# Mutating a minibinder against vesicle-associated membrane protein 7-like

The target is vesicle-associated membrane protein 7-like.

Target sequence: MAILFAVVARSCTILAKHAWCGGNFLEVTEQILAKIPSENNKLTYSHGSYLFHYICHDRIIYLCITDDDFERSRAFSFLGEVKKRFQTTYGSRAQTALPYAMKSEFPSTLMAQM

Starting binder sequence: NHPSASERAKIKIKIKILKKMESQVEKILKRYQRKKAAAEAAGKSKSEIEELSEIVQELKQILFKIQIELIFARMAL

The predicted pose of the binder on its target:
Amino acid sequence: MAILFAVVARSCTILAKHAWCGGNFLEVTEQILAKIPSENNKLTYSHGSYLFHYICHDRIIYLCITDDDFERSRAFSFLGEVKKRFQTTYGSRAQTALPYAMKSEFPSTLMAQM
Amino acid sequence: NHPSASERAKIKIKIKILKKMESQVEKILKRYQRKKAAAEAAGKSKSEIEELSEIVQELKQILFKIQIELIFARMAL
């Protein structure tokens, strides 16, 4: 019952990512990001033994992958906190950031909140 | 662990079905997007435009789910 992978992206451009396990979630996440509609939305998608949760807000996507028994409300609370900290730290810079410009700024402090 | 020839054949059939569903949903989505745009241009009621907006949003969610299933099916080949 865990969060396995998380990403912050603008459209399909990954701004930050983190993996809590050794699974290869990056490739599938990149493909999923390309399909997420641009409108503000929250959604959970179930596939296999995993849940995929995302919040899209102002074209920034906050996505995480969890075990299938991880509570949906806890996943969205986590994503809400990621979004809040991301907005506080980067604000308008997130809308113009170059790819991977923020990957070293998705800090282990986000891991500590888990 | 690679799928057997029999398993790959089943996955390919699933992909064909999903691609057909994707095309059908895309056509329906485009139709409702045009209906919503026309309603906005004609100055239709807020309630009427909101109803069309809800249909468009539901169709986008259906399309997204189909596209995610395609991603996973292709990865399984």
């Amino acid at each position: 019952m865990a969060i396995l992978f998380a990403v912050v992206a603008r459209s399909c451009t990954i701004l930050a990512k983190h993996a809590w396990c050794g699974g290869n979630f990056l490739e599938v996440t990149e493909q999923i990001l390309a399909k997420i509609p641009s409108e503000n939305n929250k959604l959970t998608y179930s596939h296999g033994s995993y849940l995929f949760h995302y919040i899209c807000h102002d074209r920034i996507i906050y996505l995480c992958i969890t075990d299938d028994d991880f509570e949906r409300s806890r996943a969205f609370s986590f994503l809400g906190e990621v979004k809040k900290r991301f907005q506080t730290t980067y604000g308008s810079r997130a809308q113009t950031a170059l790819p991977y410009a923020m990957k070293s700024e998705f800090p282990s402090t986000l891991m500590a909140q888990m | 662990n690679h799928p057997s020839a029999s398993e790959r054949a089943k996955i390919k059939i699933k992909i064909k079905i999903l691609k057909k569903m994707e095309s059908q949903v895309e056509k329906i989505l485009k139709r409702y997007q045009r209906k919503k745009a026309a309603a906005e241009a004609a100055g239709k009621s807020k309630s009427e435009i909101e109803e069309l907006s809800e249909i468009v949003q539901e169709l986008k969610q259906i399309l997204f789910k189909i596209q995610i299933e395609l991603i996973f099916a292709r990865m399984a080949l």

All structures and binding outcomes here are predictions from modelled interfaces, not measurements.

## Round 1: I71L

I71, on the binder's second helix, packs against target residues Q31 and I32. With leucine in its place, predicted affinity is lower, and the starting design remains the parent sequence.

The variant cannot be placed reliably on the target. Leucine matches isoleucine in size and hydrophobicity but branches one carbon farther from the backbone, so the position may be sensitive to shape.

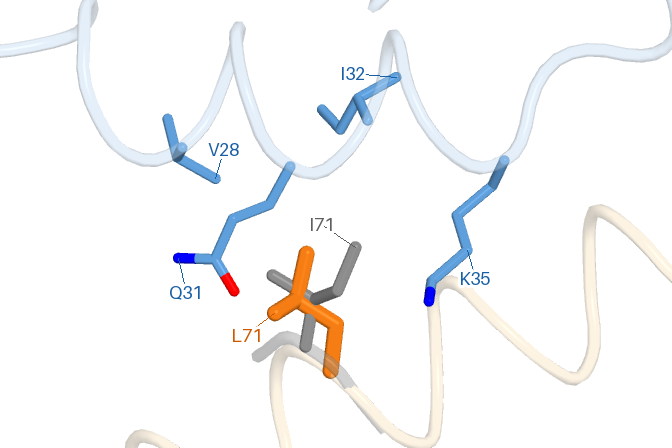
I71L near target residues V28, Q31, I32 and K35, with the old side chain gray, the new one orange and the target's residues blue. The close-ups each come from a single predicted structure, whose polar contacts are dashed; the text follows the consensus of the predictions, so the two can differ.

## Round 2: M75R

Near the end of the same helix, binder M75 rests against target V28. Substituting arginine is predicted to boost binding, and M75R enters the parent sequence.

R75 still packs against V28, while adding a salt bridge to target E27 and a hydrogen bond to target Q31. Binder F72 also gains contact with target I32. Arginine probably suits this spot because its hydrocarbon stem can cover the valine while its charged tip reaches the polar residues alongside.

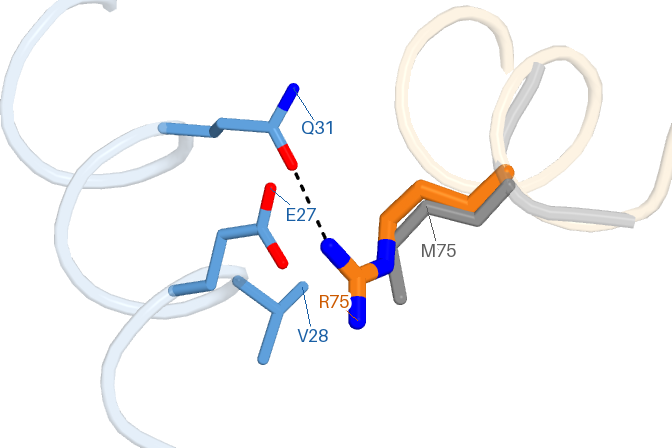
M75R beside target residues E27, V28 and Q31.

## Round 3: F64R

The ring of binder F64 lies among target K35, I36, P37, L43 and Y54. When it becomes arginine, the modelled interface deteriorates sharply, and F64 is retained.

No dependable binding arrangement emerges. Unlike the surroundings of position 75, this patch offers no acidic partner, so the likely cost is both the loss of a broad nonpolar ring and the burial of an unpaired charge.

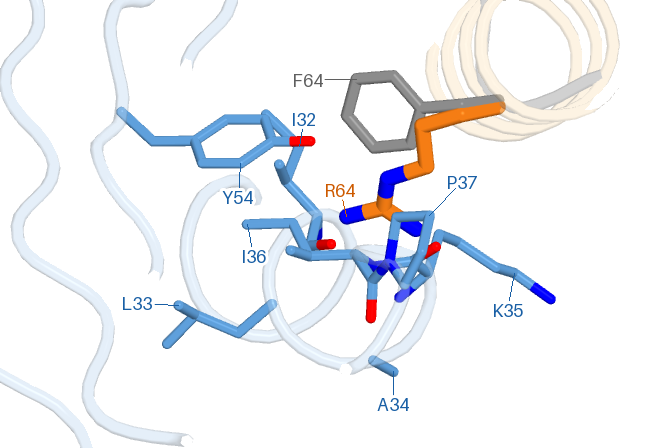
F64R laid onto the parent pose, with target residues including I32, K35, I36, P37 and Y54.

## Round 4: Q67P+E69I

Binder Q67 leans on target K35, while binder E69 both packs against and hydrogen-bonds to target Y45. With proline at 67 and isoleucine at 69, the design comes out behind in the prediction, and neither mutation is kept.

Its position on the target is uncertain. Proline lacks the backbone NH needed for helical hydrogen bonding and could distort the binding helix, but its effect cannot be separated from that of E69I.

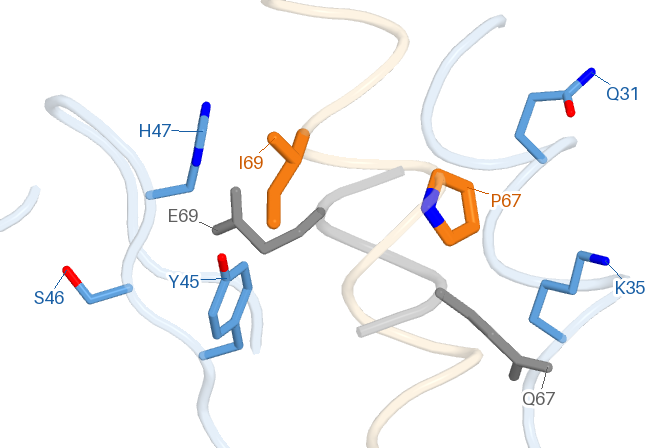
Q67P+E69I near target residues Q31, K35, Y45, S46 and H47.

## Round 5: E69T+R75A

Threonine replaces binder E69, the partner of target Y45, and alanine replaces binder R75, which engages target E27, V28 and Q31. Predicted affinity is much lower, so the parent sequence stands.

The model gives no trustworthy pose. Alanine is too short to reproduce arginine's polar interactions, and threonine, branched next to the backbone, is less favorable in a helix than glutamate. Either change could contribute.

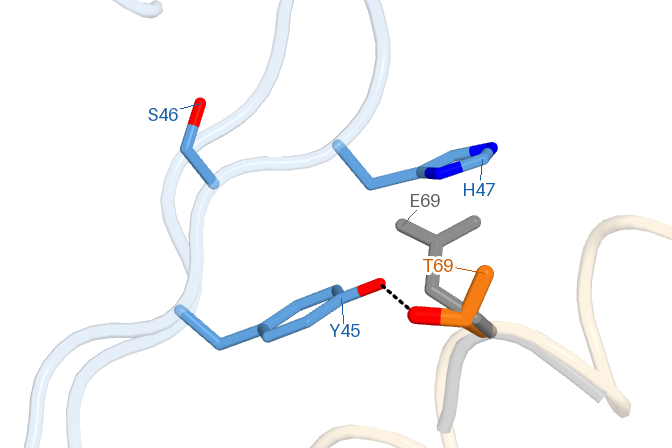
The E69T mutation beside target residues Y45, S46 and H47.

## Round 6: K65R

Binder K65 only grazes target L43 and Y45. Exchanging it for arginine leaves predicted affinity essentially unchanged, and the lysine stays.

R65 does pack against Y45. Both side chains are long and positively charged, which may make them interchangeable at this peripheral position. A closer contact does not necessarily improve the prediction.

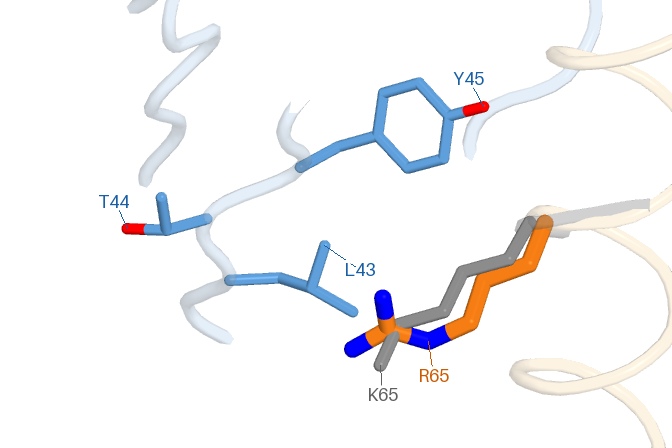
K65R beside target residues L43, T44 and Y45.

## Round 7: I71T

In the current parent sequence, binder I71 contacts target Q31 and K35. Threonine here is expected to reduce affinity, and the mutation is dropped.

The resulting pose is too uncertain to assign contacts. Threonine preserves isoleucine's branch point but is smaller and more polar. Taken with I71L, this suggests that both shape and nonpolar bulk matter against the target helix.

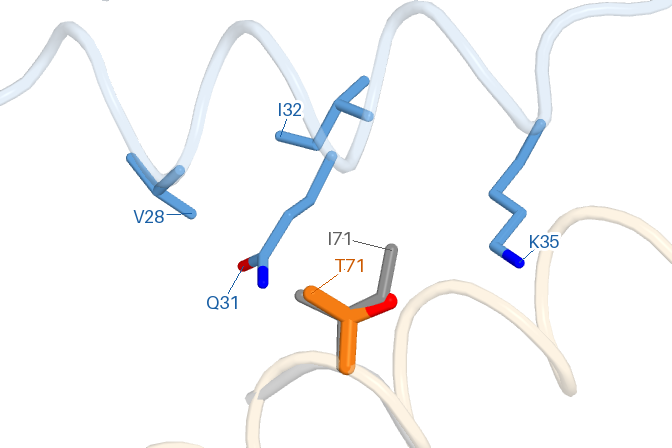
I71T near target residues V28, Q31, I32 and K35.

## Round 8: I68Y

Binder I68 sits mid-interface, touching I32 and K35 on the target helix and Y45 on a target strand. The tyrosine variant comes out far behind in the prediction and is not carried forward.

The model cannot settle on how it docks. A rigid ring ending in a hydroxyl may fit poorly in a space that accommodates a compact aliphatic side chain.

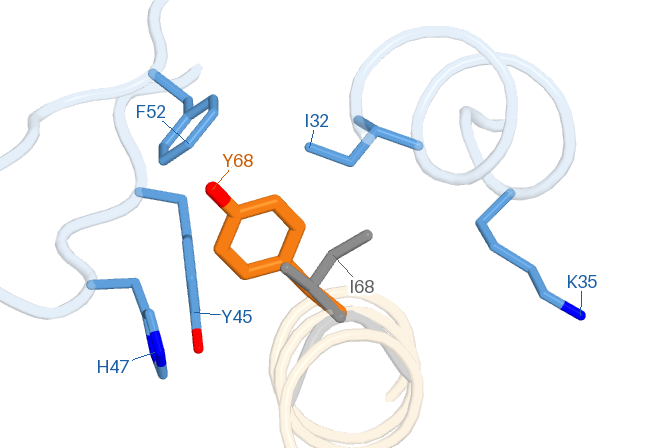
I68Y laid onto the parent pose, with target residues I32, K35, Y45, H47 and F52.

## Round 9: I68Q

The same binder isoleucine, nestled against target I32, K35 and Y45, now becomes glutamine. The change is predicted to diminish binding greatly, and I68 remains.

Again the complex is poorly defined. Glutamine is slimmer and more flexible than tyrosine, so excess bulk cannot explain both results. Its amide would probably give up hydrogen bonds to water without adequate replacements.

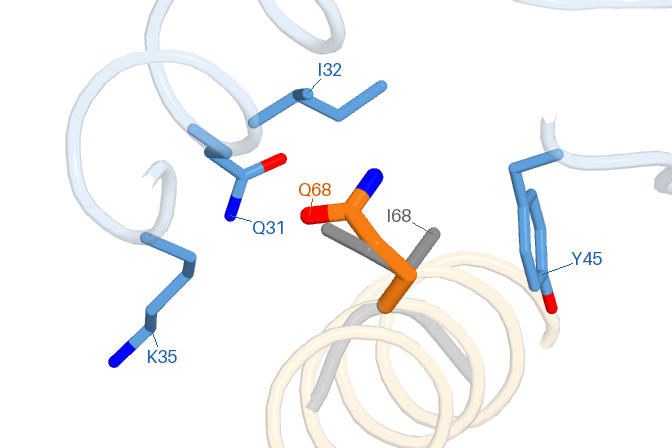
I68Q laid onto the parent pose, with target residues Q31, I32, K35 and Y45.

## Round 10: I68E

Glutamate takes the place of binder I68, whose target neighbors are I32, Y45 and the positively charged K35. Predicted affinity is far lower, leaving the parent sequence as it was.

There is no reliable pose to support a salt bridge with K35. Every replacement tried at 68 introduces a polar group, which suggests that the site favors a compact, wholly nonpolar side chain despite the nearby lysine.

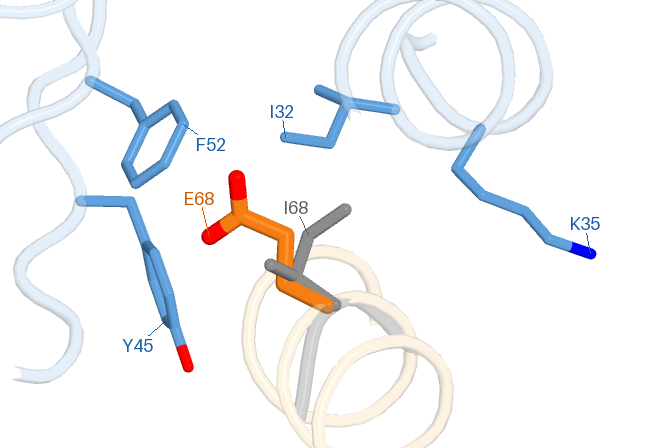
I68E laid onto the parent pose, with target residues I32, K35, Y45 and F52.

## Round 11: F72H

Binder F72 fits among target V28, I32, Y45, H47 and F52. With histidine there, the modelled interface deteriorates severely, so phenylalanine is kept.

The variant's placement is unresolved. Histidine is also aromatic, but its smaller, more polar ring is probably a poor substitute in this largely hydrophobic pocket.

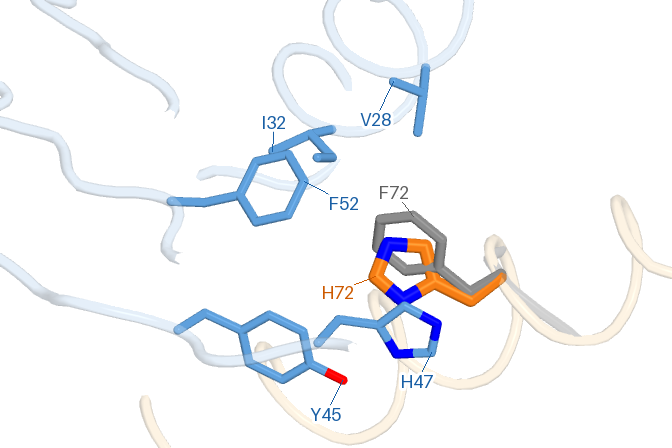
F72H laid onto the parent pose, with target residues V28, I32, Y45, H47 and F52.

## Round 12: F64L+I71D

Leucine replaces binder F64, which covers target K35, I36, P37, L43 and Y54, and aspartate replaces binder I71, next to target Q31 and K35. The pair is expected to reduce affinity substantially and is set aside.

No convincing docked structure results. Leucine offers less surface than phenylalanine, while aspartate puts a charge where even the milder substitutions lowered predicted affinity. The round cannot tell us whether F64L alone would be tolerated.

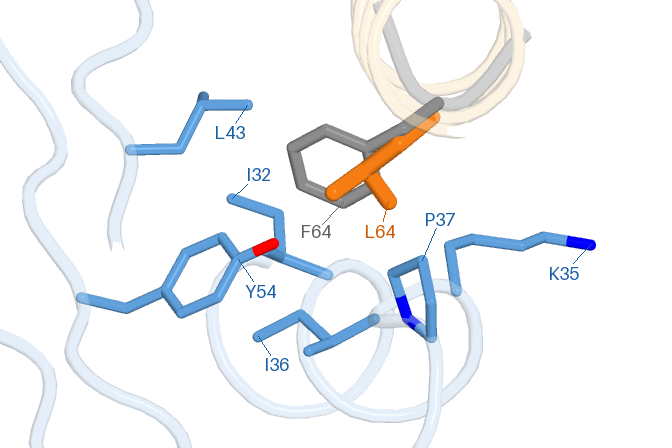
The F64L mutation laid onto the parent pose, with target residues I32, K35, I36, P37, L43 and Y54.

## Round 13: F72L+R75Y

Binder F72, in the pocket of target V28, I32, Y45, H47 and F52, becomes leucine, and binder R75, against target E27, V28 and Q31, becomes tyrosine. This combination comes out well behind in the prediction, and both original residues stay.

The new contacts cannot be read with confidence. Leucine may underfill the pocket, and tyrosine cannot form a salt bridge with E27, but their separate costs are unknown.

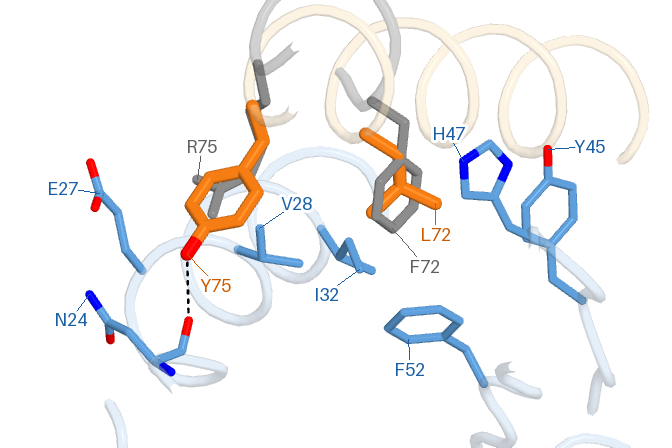
F72L+R75Y with target residues including E27, V28, I32, Y45, H47 and F52.

## Round 14: K60Y+R75N

Binder K60 packs against E39 in a target loop and forms a salt bridge with it, while binder R75 pairs with target E27 and contacts V28 and Q31. Changing them to tyrosine and asparagine, respectively, is predicted to diminish binding. The parent sequence is unchanged.

The binding geometry is in doubt. Each mutation removes a positive charge opposite a target glutamate, a plausible explanation, though neither is isolated here.

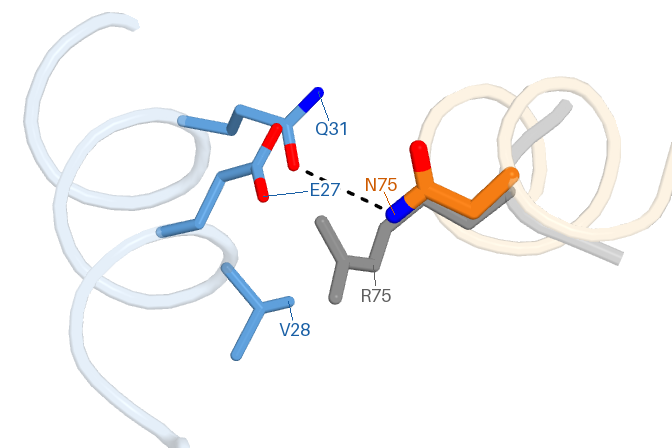
The R75N mutation beside target residues E27, V28 and Q31.

## Round 15: Q57M+E69Q

Binder Q57, which just brushes target N41, becomes methionine, and binder E69, packed against and hydrogen-bonded to target Y45, becomes glutamine. The modelled interface improves greatly, and both mutations join M75R in the parent sequence.

M57 lies against target P37, E39 and N41. Binder K60 gains contact with P37, and binder Q61 hydrogen-bonds to the backbone of target K42. Q69 keeps its packing against Y45 without the hydrogen bond, so that bond appears dispensable in this design.

Methionine's flexible, nonpolar chain may help seat this part of the helix against the target loop. Removing the charge at 69 could also help, and the gain can be credited only to the pair.

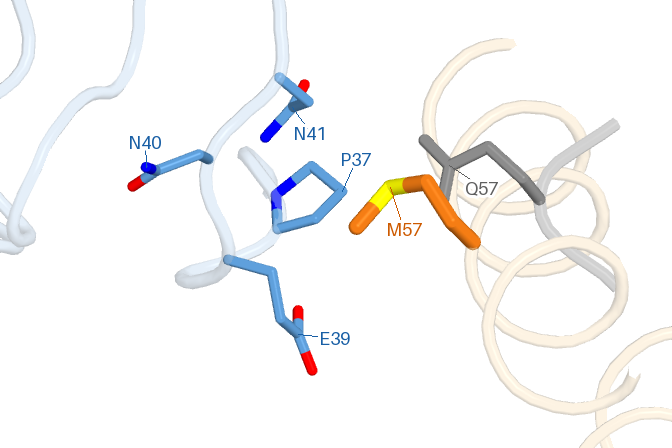
The Q57M mutation beside target residues P37, E39, N40 and N41.

## Round 16: K60Q

Binder K60 now packs against target P37 and E39 and keeps its salt bridge to E39. With glutamine instead, predicted affinity is much lower, and the lysine is retained.

Q60 still touches P37, but a neutral hydrogen bond to E39 replaces the salt bridge. Binder M57 loses its contacts with target P37, E39 and N41, although binder I71 picks up target I32. The charge pair may therefore help hold the neighboring methionine against the loop.

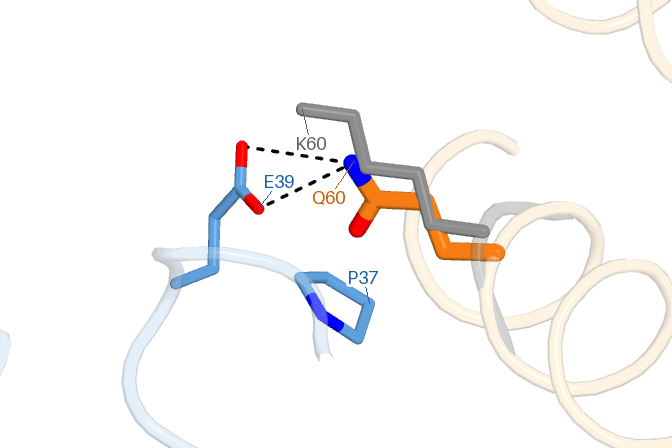
K60Q beside target residues P37 and E39.

## What the target wants from a binder

The best design is the one from round 15, carrying Q57M+E69Q+M75R. It comes out far ahead of the starting design in the prediction, with a confidently modelled interface.

Final binder sequence: NHPSASERAKIKIKIKILKKMESQVEKILKRYQRKKAAAEAAGKSKSEIEELSEIVMELKQILFKIQIQLIFARRAL

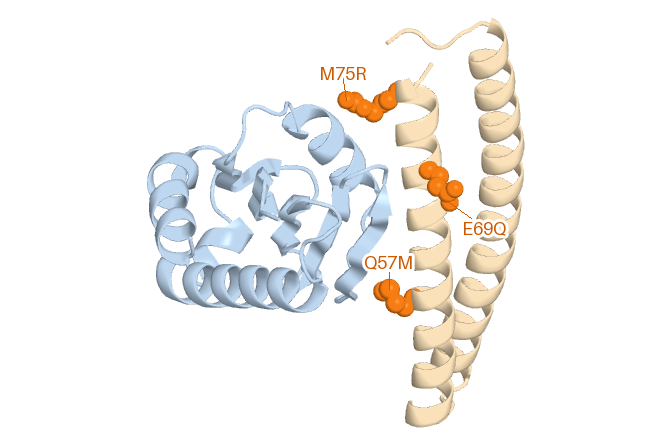
The final complex, with the target pale blue, the binder pale orange and the side chains that differ from the start shown as orange spheres.

The predictions favor a binder helix with a closely fitted hydrophobic core. Phenylalanine at 64 covers the target patch around I36, L43 and Y54, isoleucine at 68 sits between target I32 and Y45, and phenylalanine at 72 fills the pocket lined by target V28, H47 and F52. Alongside them, isoleucine at 71 is preferred even to leucine.

At either end of this core, the predictions favor long, positive side chains: binder K60 opposite target E39, and binder R75 opposite target E27, where it also reaches V28 and Q31. Methionine at binder position 57, against the target loop, and glutamine at 69, against target Y45, are favored as a pair. Binder position 65 accepts lysine or arginine about equally.

The changes to avoid, on these predictions, are polar or charged groups at binder positions 64, 68, 71 and 72, and loss of the flanking positive charges. Proline within the helix, isoleucine or threonine at 69, and leucine in place of either phenylalanine are also doubtful, though each was tried only alongside another mutation.